# Nanobody swaps against Pseudomonas Na(+)-translocating NADH-quinone reductase subunit C

Target sequence: MTDVHGLVAGSVPAEQFDLLLEGTDIRGVKVSAALKLHLVNGLTPKEACEQTGADRSQFSLRLKSIRIVNDRVARLVKFYAIA

Starting nanobody, numbered sequentially along the chain: QVQLVESGGGSVQAGGSLRLSCAASGNISSFNLIGWFRQAPGKEREGVAALYIEVGYPYYADSVKGRFTVSLDNAKNTVYLQMNSLKPEDTALYYCAATKNKGGSRSLSEESYDYWGQGTQVTVSA

In silico complex, binder last:
């Protein structure tokens, strides 16, 4: 089983979200706000998109982008650990 | 217990401005969401504006968008509601509300909030 548990809705600190976002090509103001409300504040995808005006399909696509960056960072950690 | 205390209400002529304050007894940054509600005589209480505290994202009812601004002063442990271009229909008892709960509740829905102030009266004369 290979479930990824790094980005639970509502559990992501705002600073972590900002760093992950920097690692993506996401440029839409609405979708960025929706992703932040989802991951940091715990809104469902539907609620986050409704409140920001973001498109649901773009939200889903960009959430995958955030998760890919997070996975890459997690796999890189071992190269920054000090022995 | 958490206490919320509103202030800044009063009487103003149409077109005027008022700034409401919501001071919290505890650390205001510990809340996920702070909202402003209002209740006019004979009407149901309605959500007016909300602020997601950690991210600083505001949300407004359509009836006040462009006229009202919600903001946080972390140093003063206070959330403000700046009300500009006031209309007689803005006359109401205004409440501050807060929740520490994260999750998918609507920001302008009363059910999303656990802590409530006692209200401050705003009266806008024609």
């Amino acid at each position: 089983m290979t479930d990824v548990h790094g980005l639970v809705a509502g559990s992501v600190p705002a600073e972590q979200f900002d760093l992950l976002l920097e690692g993506t090509d996401i440029r839409g103001v609405k979708v960025s706000a929706a992703l932040k409300l989802h991951l940091v504040n715990g809104l469902t995808p539907k609620e986050a998109c409704e409140q920001t005006g973001a498109d649901r399909s773009q939200f889903s696509l960009r959430l995958k982008s955030i998760r890919i960056v997070n996975d890459r960072v997690a796999r890189l950690v071992k190269f920054y650990a000090i022995a | 217990q958490v206490q919320l205390v509103e202030s800044g209400g009063g009487s103003v002529q149409a077109g005027g401005s008022l700034r409401l304050s919501c001071a919290a007894s505890g650390n205001i940054s510990s809340f996920n969401l702070i909202g402003w509600f209002r209740q006019a005589p004979g009407k149901e209480r309605e959500g007016v504006a909300a602020l997601y505290i950690e991210v600083g994202y505001p949300y407004y009812a359509d009836s006040v968008k462009g006229r009202f601004t919600v903001s946080l002063d972390n140093a003063k442990n206070t959330v403000y509601l700046q009300m500009n271009s006031l209309k007689p229909e803005d006359t109401a008892l205004y409440y501050c509300a807060a929740t520490k709960n994260k999750g998918g509740s609507r920001s302008l829905s009363e059910e999303s909030y656990d802590y409530w102030g006692q209200g401050t009266q705003v009266t806008v004369s024609a």

All structures and effects here come from comparing computed models, and none has been measured.

## Mutant 1: Gly103 to Asp

The binder's Gly103, in CDR3, makes a backbone-to-backbone hydrogen bond with target Asn41. According to the structural model, swapping it for Asp decreases binding. The mutant has no reliable placement on the target. Such a close backbone approach may need glycine's flexibility and leave little room for a charged side chain.

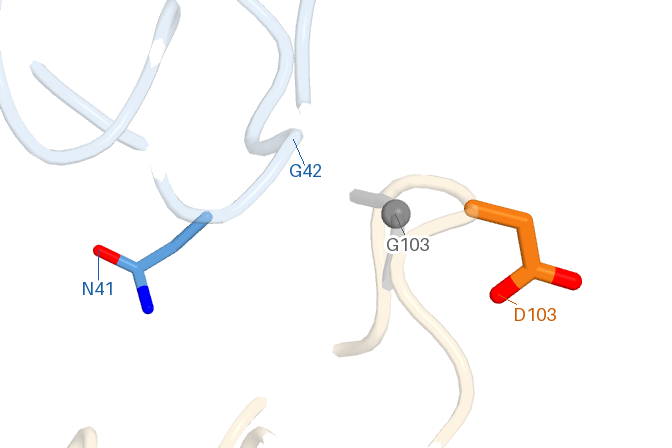
Gly103 to Asp beside target Asn41 and Gly42, with the old residue in gray, the new in orange and the target in blue. In every panel, a dashed line is a polar contact in that particular model; the text follows the consensus of the predictions, so the two can differ.

## Mutant 2: Tyr59 to Thr

Tyr59, in the binder's CDR2, rests against target Gln51. If the binder takes on Thr here, its engagement with the target will likely be impaired. The model cannot settle on a bound arrangement, perhaps because threonine is too short to replace the ring's broad contact.

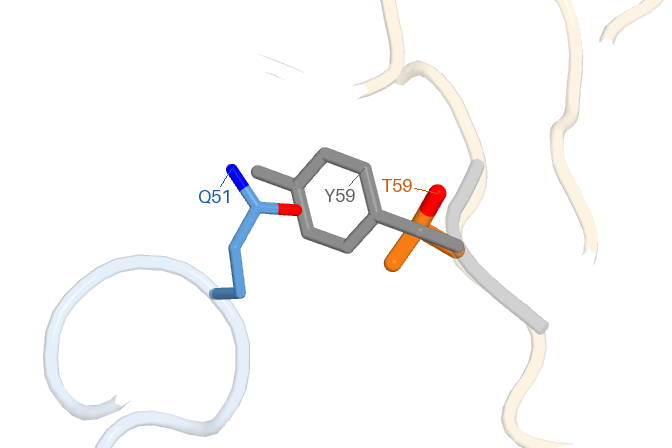
Tyr59 to Thr near target Gln51.

## Mutant 3: Val55 to Ser

The binder's Val55, also in CDR2, lies against Lys36, Val40 and Asn41 on a target helix. The predicted effect of Ser on binding is strongly positive, and this mutant becomes the running best.

Ser55 keeps the contact with target Lys36 and hydrogen bonds to target Asn41. The binder's Asn32 now packs against that same asparagine and bonds to its backbone, while its Glu54 reaches target Pro13. A small hydroxyl probably suits the target's polar amide better than valine's methyl groups do.

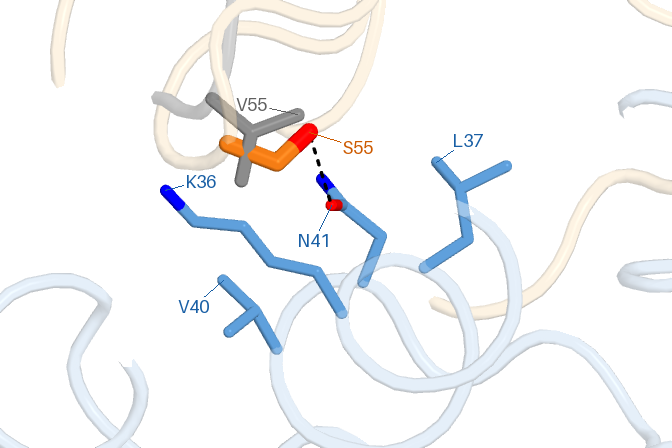
Val55 to Ser among target Lys36, Leu37, Val40 and Asn41.

## Mutant 4: Glu54 to Ile, Tyr57 to Phe and Gly104 to Arg

In the binder's CDR2, Glu54 touches target Pro13, Ala14 and Val40 and bonds to the Ala14 backbone. Tyr57 covers target Ala33, Leu37 and Thr52 and bonds to the Gln51 backbone. Gly104, in CDR3, only grazes target Gln51.

Relative to the running best, these swaps greatly weaken the predicted association, and no convincing complex emerges. Two hydrogen-bonding groups are removed and a bulky charge is added, but their effects cannot be separated.

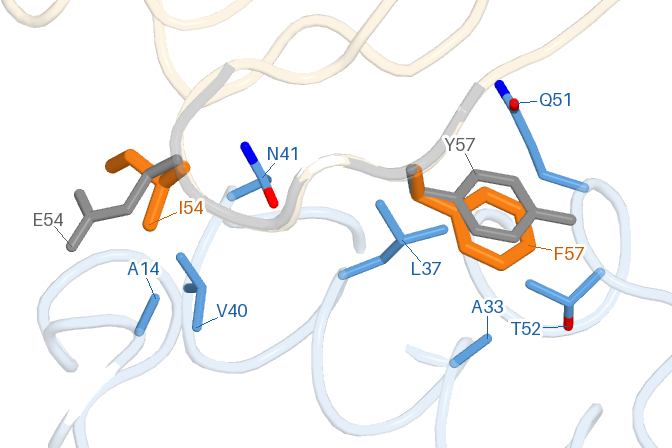
Tyr57 to Phe and Glu54 to Ile, overlaid on the earlier pose, near target Ala14, Leu37, Val40 and Gln51.

## Mutant 5: Glu54 to Met

This time the binder's Glu54, with its hold on target Pro13, Ala14 and Val40, changes alone. According to the model, Met leaves binding essentially unaffected, so the swap is not kept.

Met54 just brushes target Ala14, Lys36 and Val40. The backbone of binder Ile53 gains a hydrogen bond to target Asn41, while binder Lys102 stops packing against that residue. The glutamate's contacts appear dispensable, or at least easily offset.

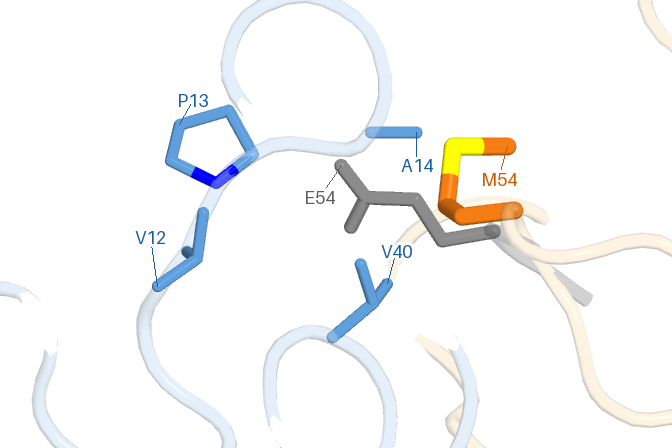
Glu54 to Met beside target Val12, Pro13, Ala14 and Val40.

## Mutant 6: Tyr52 to Leu

The binder's Tyr52, in CDR2, nestles among target Leu37, Asn41, Leu43 and Gln51, and hydrogen bonds to Gln51. With Leu in its place, engagement will likely be severely impaired. The model finds no dependable pose. Leucine is hydrophobic, but this partly polar site seems to need tyrosine's broad ring, its hydroxyl or both.

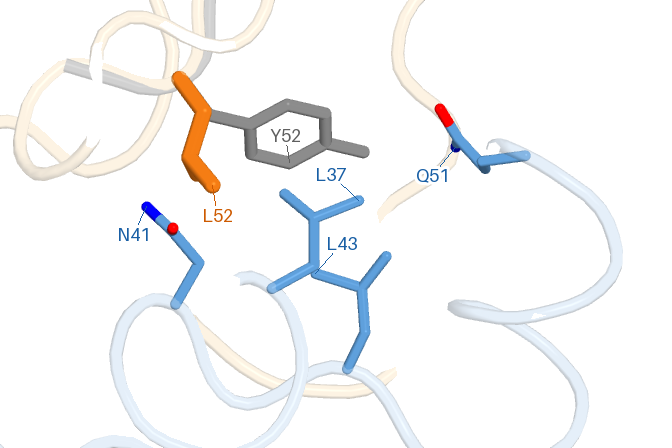
Tyr52 to Leu, overlaid on the earlier pose, among target Leu37, Asn41, Leu43 and Gln51.

## Mutant 7: Tyr52 to Val, Ser55 to Tyr and Ser107 to Tyr

The binder's Tyr52 and, from CDR3, Ser107 both hydrogen bond to target Gln51, while its Ser55 bonds to target Asn41. The predicted effect of swapping all three is strongly negative, and the binder's position becomes uncertain. Given mutant 6, losing Tyr52 could be enough, so this says little about the two new tyrosines.

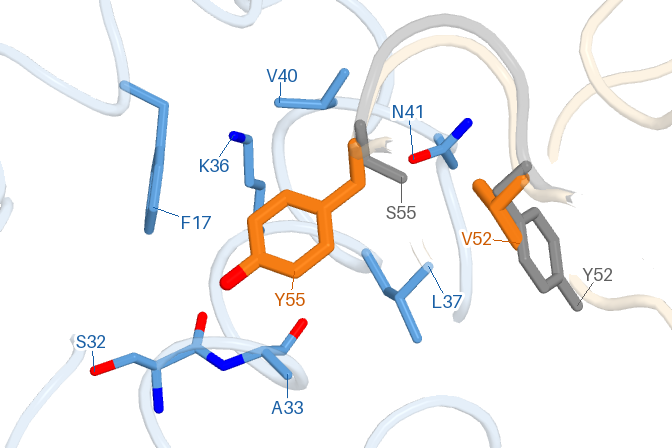
Ser55 to Tyr and Tyr52 to Val, overlaid on the earlier pose, near target Lys36, Leu37, Val40 and Asn41.

## Mutant 8: Ser107 to Pro

Here only the binder's Ser107 changes, removing the hydroxyl available to target Gln51. Relative to the running best, Pro strengthens the modelled association, and the swap is carried forward.

Pro107 packs against target Gln51, while binder Tyr52 stops doing so but keeps its hydrogen bond. These contacts do not clearly explain the gain. Proline restricts the backbone and may steady CDR3 in a useful shape.

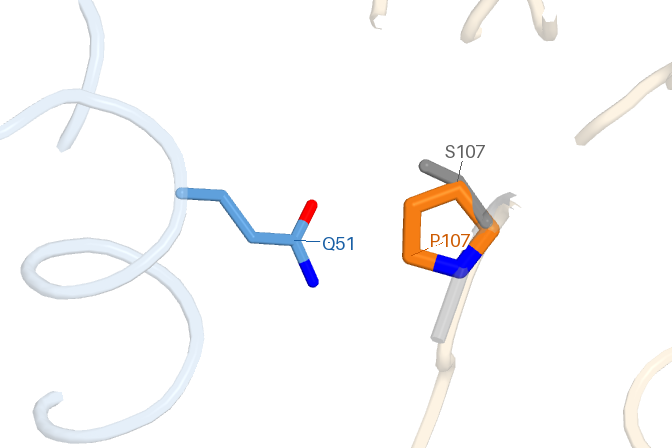
Ser107 to Pro beside target Gln51.

## Mutant 9: Asn32 to Trp, Glu54 to Ile and Ser105 to Ala

The binder's Asn32, in CDR1, packs against target Asn41 and bonds to both its side chain and its backbone. Glu54 lies by target Pro13, Ala14 and Val40, and the backbone of Ser105, in CDR3, bonds to target Gln51.

According to the model, the three swaps sharply decrease binding, leaving no trustworthy pose. Tryptophan could well crowd the polar network around target Asn41. However, Ile54 also appeared in mutant 4, and none of these swaps is tested alone.

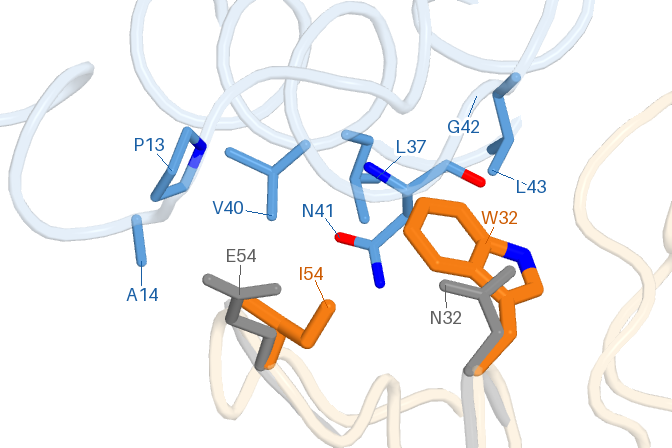
Glu54 to Ile and Asn32 to Trp, overlaid on the earlier pose, near target Pro13, Ala14, Val40 and Asn41.

## Mutant 10: Gly104 to Val

The binder's Gly104 now makes only glancing contact with target Glu47. If the binder takes on Val here, its engagement will likely be impaired.

Val104 skims target Leu43, and binder Tyr52 packs against target Gln51 again. Binder Asn32, though, loses its packing against target Asn41 and its bond to that residue's backbone. In this background, the branched side chain may shift the loops at a cost to those contacts.

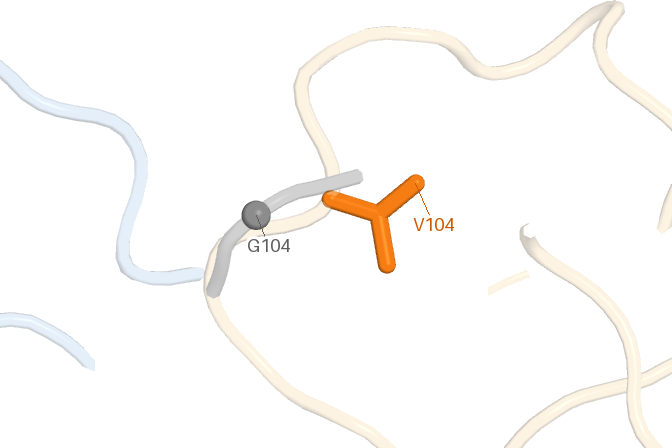
Gly104 to Val, with the old binder overlaid on the new pose and no target residue near enough to draw.

## Mutant 11: Glu54 to Gly, Asn101 to Arg and Gly104 to Val

The binder's Glu54 touches target Pro13, Ala14 and Val40, its Asn101 in CDR3 has no lasting target contact, and its Gly104 grazes target Glu47. The predicted effect of the three swaps is positive, and all enter the running best.

Gly54 and Val104 touch the target only lightly, and Arg101 makes no steady contact. The backbones of binder Asn32 and Ile53 now bond to target Asn41, although Asn32 gives up its bond to that residue's backbone. Binder Tyr52 regains its packing on target Gln51 as Pro107 loses it.

Glycine may let CDR2 settle closer around target Asn41, but no single swap can be credited. Val104 was unfavorable alone, so its partners either outweigh it or change how it fits.

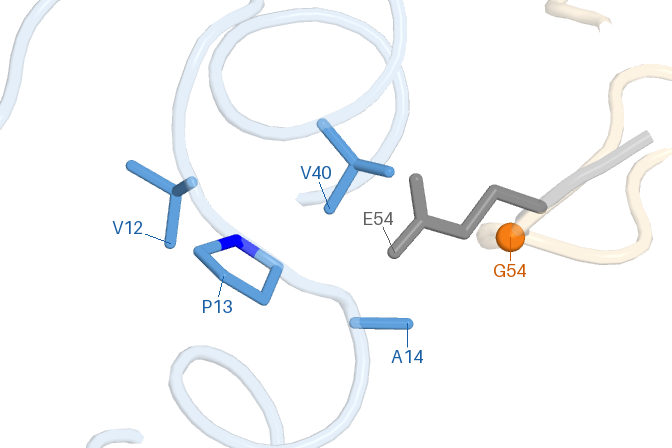
Glu54 to Gly beside target Val12, Pro13, Ala14 and Val40.

## Mutant 12: Gly56 to Asp

The binder's Gly56, in CDR2, has no consistent contact with the target. Relative to the running best, Asp does not appreciably alter the predicted association and is not kept. It finds no partner either, suggesting that the charge stays clear of the interface.

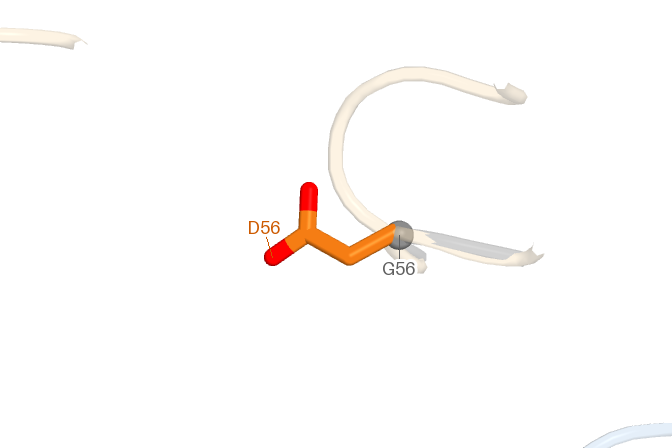
Gly56 to Asp, with no target residue near enough to draw.

## Mutant 13: Tyr52 to Glu, Ser55 to Asp and Tyr57 to Ala

The binder's Tyr52 and Tyr57 both pack against target Leu37 and bond to target Gln51, while its Ser55 touches target Lys36 and bonds to Asn41. According to the model, these swaps greatly decrease binding, and no clear docking remains. Removing two rings and placing two acids near a partly hydrophobic surface could each contribute.

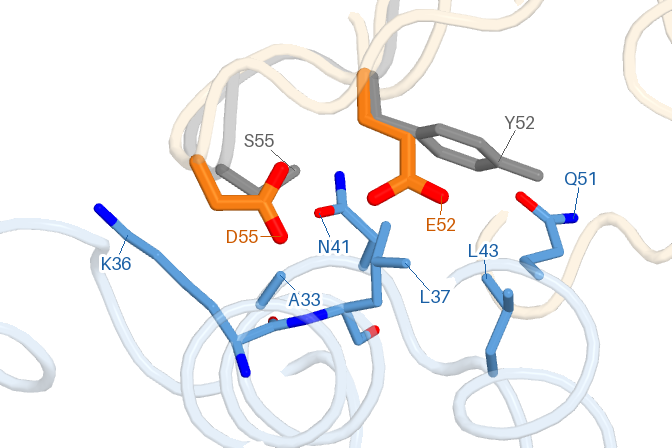
Tyr52 to Glu and Ser55 to Asp, overlaid on the earlier pose, near target Lys36, Leu37, Asn41 and Gln51.

## Mutant 14: Phe31 to Ile

Phe31, in the binder's CDR1, makes no stable target contact. With Ile here, engagement will likely be preserved, and the running best stays as it is. Ile31 also stays off the target, so the ring seems unnecessary for recognition.

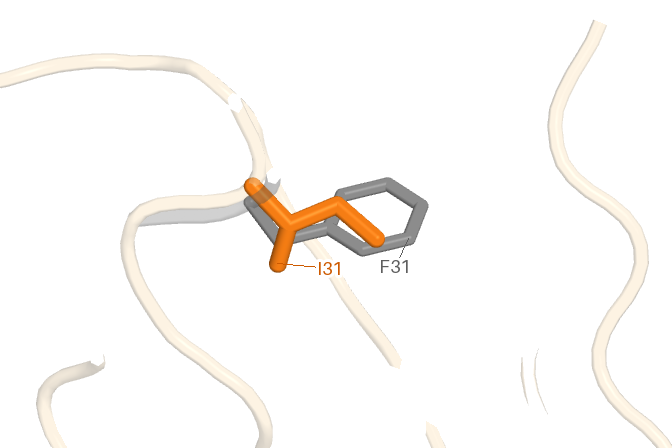
Phe31 to Ile, with no target residue within drawing range.

## Mutant 15: Lys100 to Leu

The binder's Lys100, in CDR3, has no regular partner on the target. The predicted effect of Leu is neutral, and Lys stays. Leucine makes no lasting contact either, which probably explains why losing the charge matters so little.

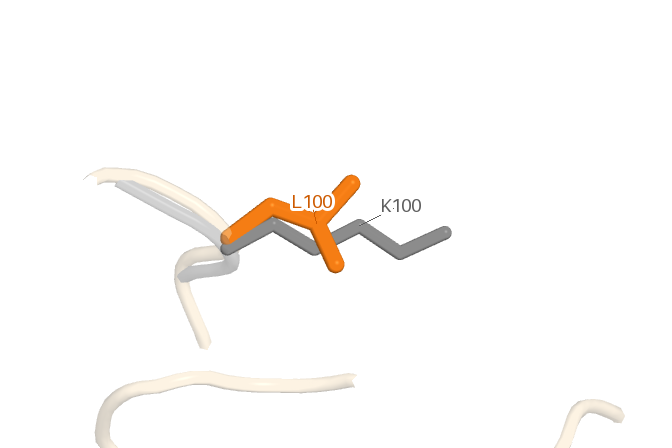
Lys100 to Leu, with no target residue close enough to show.

## Mutant 16: Lys102 to Pro, Val104 to Leu and Ser105 to Val

In the binder's CDR3, Lys102 bonds to the backbones of target Gly10 and Val40 and packs against Gly10 and Asn41. Val104 brushes target Leu43 and Gln51. Ser105 packs against and bonds to target Glu47, and its backbone bonds to target Gln51. Relative to the running best, the three swaps greatly weaken the modelled association.

Pro102 only skims target Gly10, Asn41 and Gly42, Leu104 grazes Leu43, and Val105 merely packs against Glu47. The hydrogen bonds from positions 102 and 105 are all gone, a plausible cause, though each swap's share is unknown.

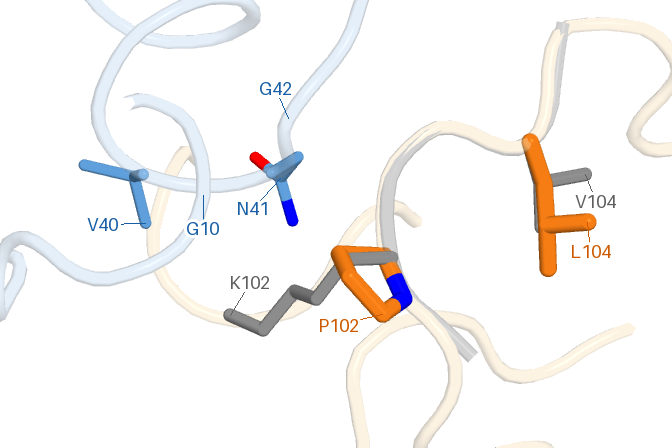
Lys102 to Pro and Val104 to Leu, with target Gly10, Val40, Asn41 and Gly42.

## Mutant 17: Ile34 to Val

The binder's Ile34, in CDR1, has no persistent target contact. According to the model, Val leaves binding about the same, and it is not adopted. Val34 also stays away from the target, and the nanobody apparently tolerates one less carbon here.

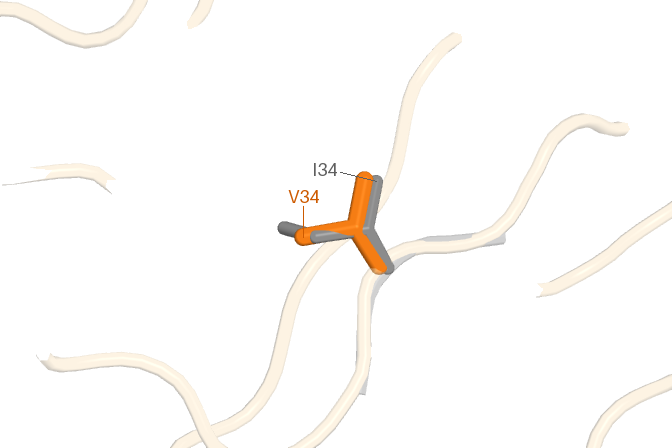
Ile34 to Val, with no target residue near enough to draw.

## Mutant 18: Ser55 to Val

The binder's Ser55 rests against target Lys36 and hydrogen bonds to target Asn41. If the binder returns to its original Val, engagement will likely be severely impaired.

Val55 packs against target Lys36 and Leu37, but its side chain cannot hydrogen bond to Asn41. Together with mutant 3, this shows a predicted preference for serine in two backgrounds, probably because the polar bond is worth more than the extra packing.

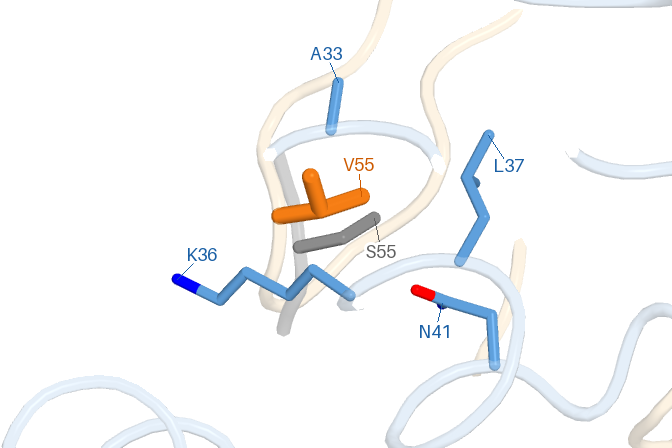
Ser55 to Val among target Ala33, Lys36, Leu37 and Asn41.

## What this target wants from a binder

The overall best is mutant 11, which carries Glu54 to Gly, Val55 to Ser, Asn101 to Arg, Gly104 to Val and Ser107 to Pro. Its interface is modelled with confidence, and it is predicted to bind far better than the starting nanobody.

Final sequence: QVQLVESGGGSVQAGGSLRLSCAASGNISSFNLIGWFRQAPGKEREGVAALYIGSGYPYYADSVKGRFTVSLDNAKNTVYLQMNSLKPEDTALYYCAATKRKGVSRPLSEESYDYWGQGTQVTVSA

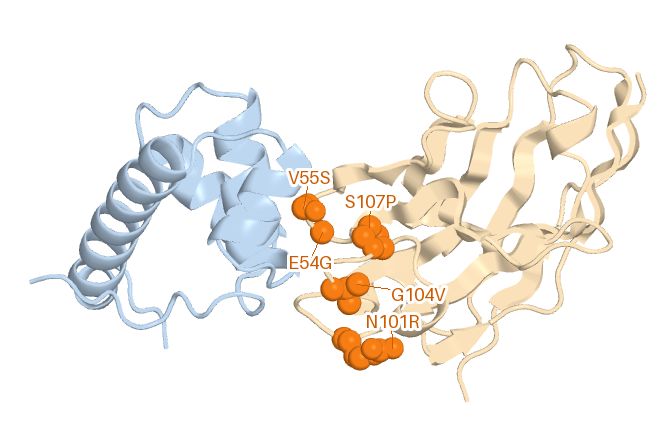
The whole final complex, with the target in pale blue, the binder in pale orange and side chains that differ from the start as orange spheres.

The predictions favor surrounding target Asn41 with hydrogen bonds, supplied by binder Asn32 and Ser55 and the backbones of Ile53 and Gly103. The clearest preferences are for a small hydroxyl at binder position 55 and for glycine over aspartate at 103.

They also favor tyrosines against the surface around target Leu37 and Gln51. Single swaps support binder Tyr52 and Tyr59, while Tyr57 makes several contacts but is never changed alone. In CDR3, proline is preferred to serine at 107. Binder Lys102 donates hydrogen bonds to the target backbone and Ser105 to target Glu47, although these too change only in groups.

Binder positions 31, 34, 56 and 100 tolerate the swaps tried, and 54 can do without its acid. The models argue against shrinking the tyrosines at 52 and 59, adding Val104 on its own, or trading the hydrogen bond donors at 55, 102 and 105 for nonpolar side chains.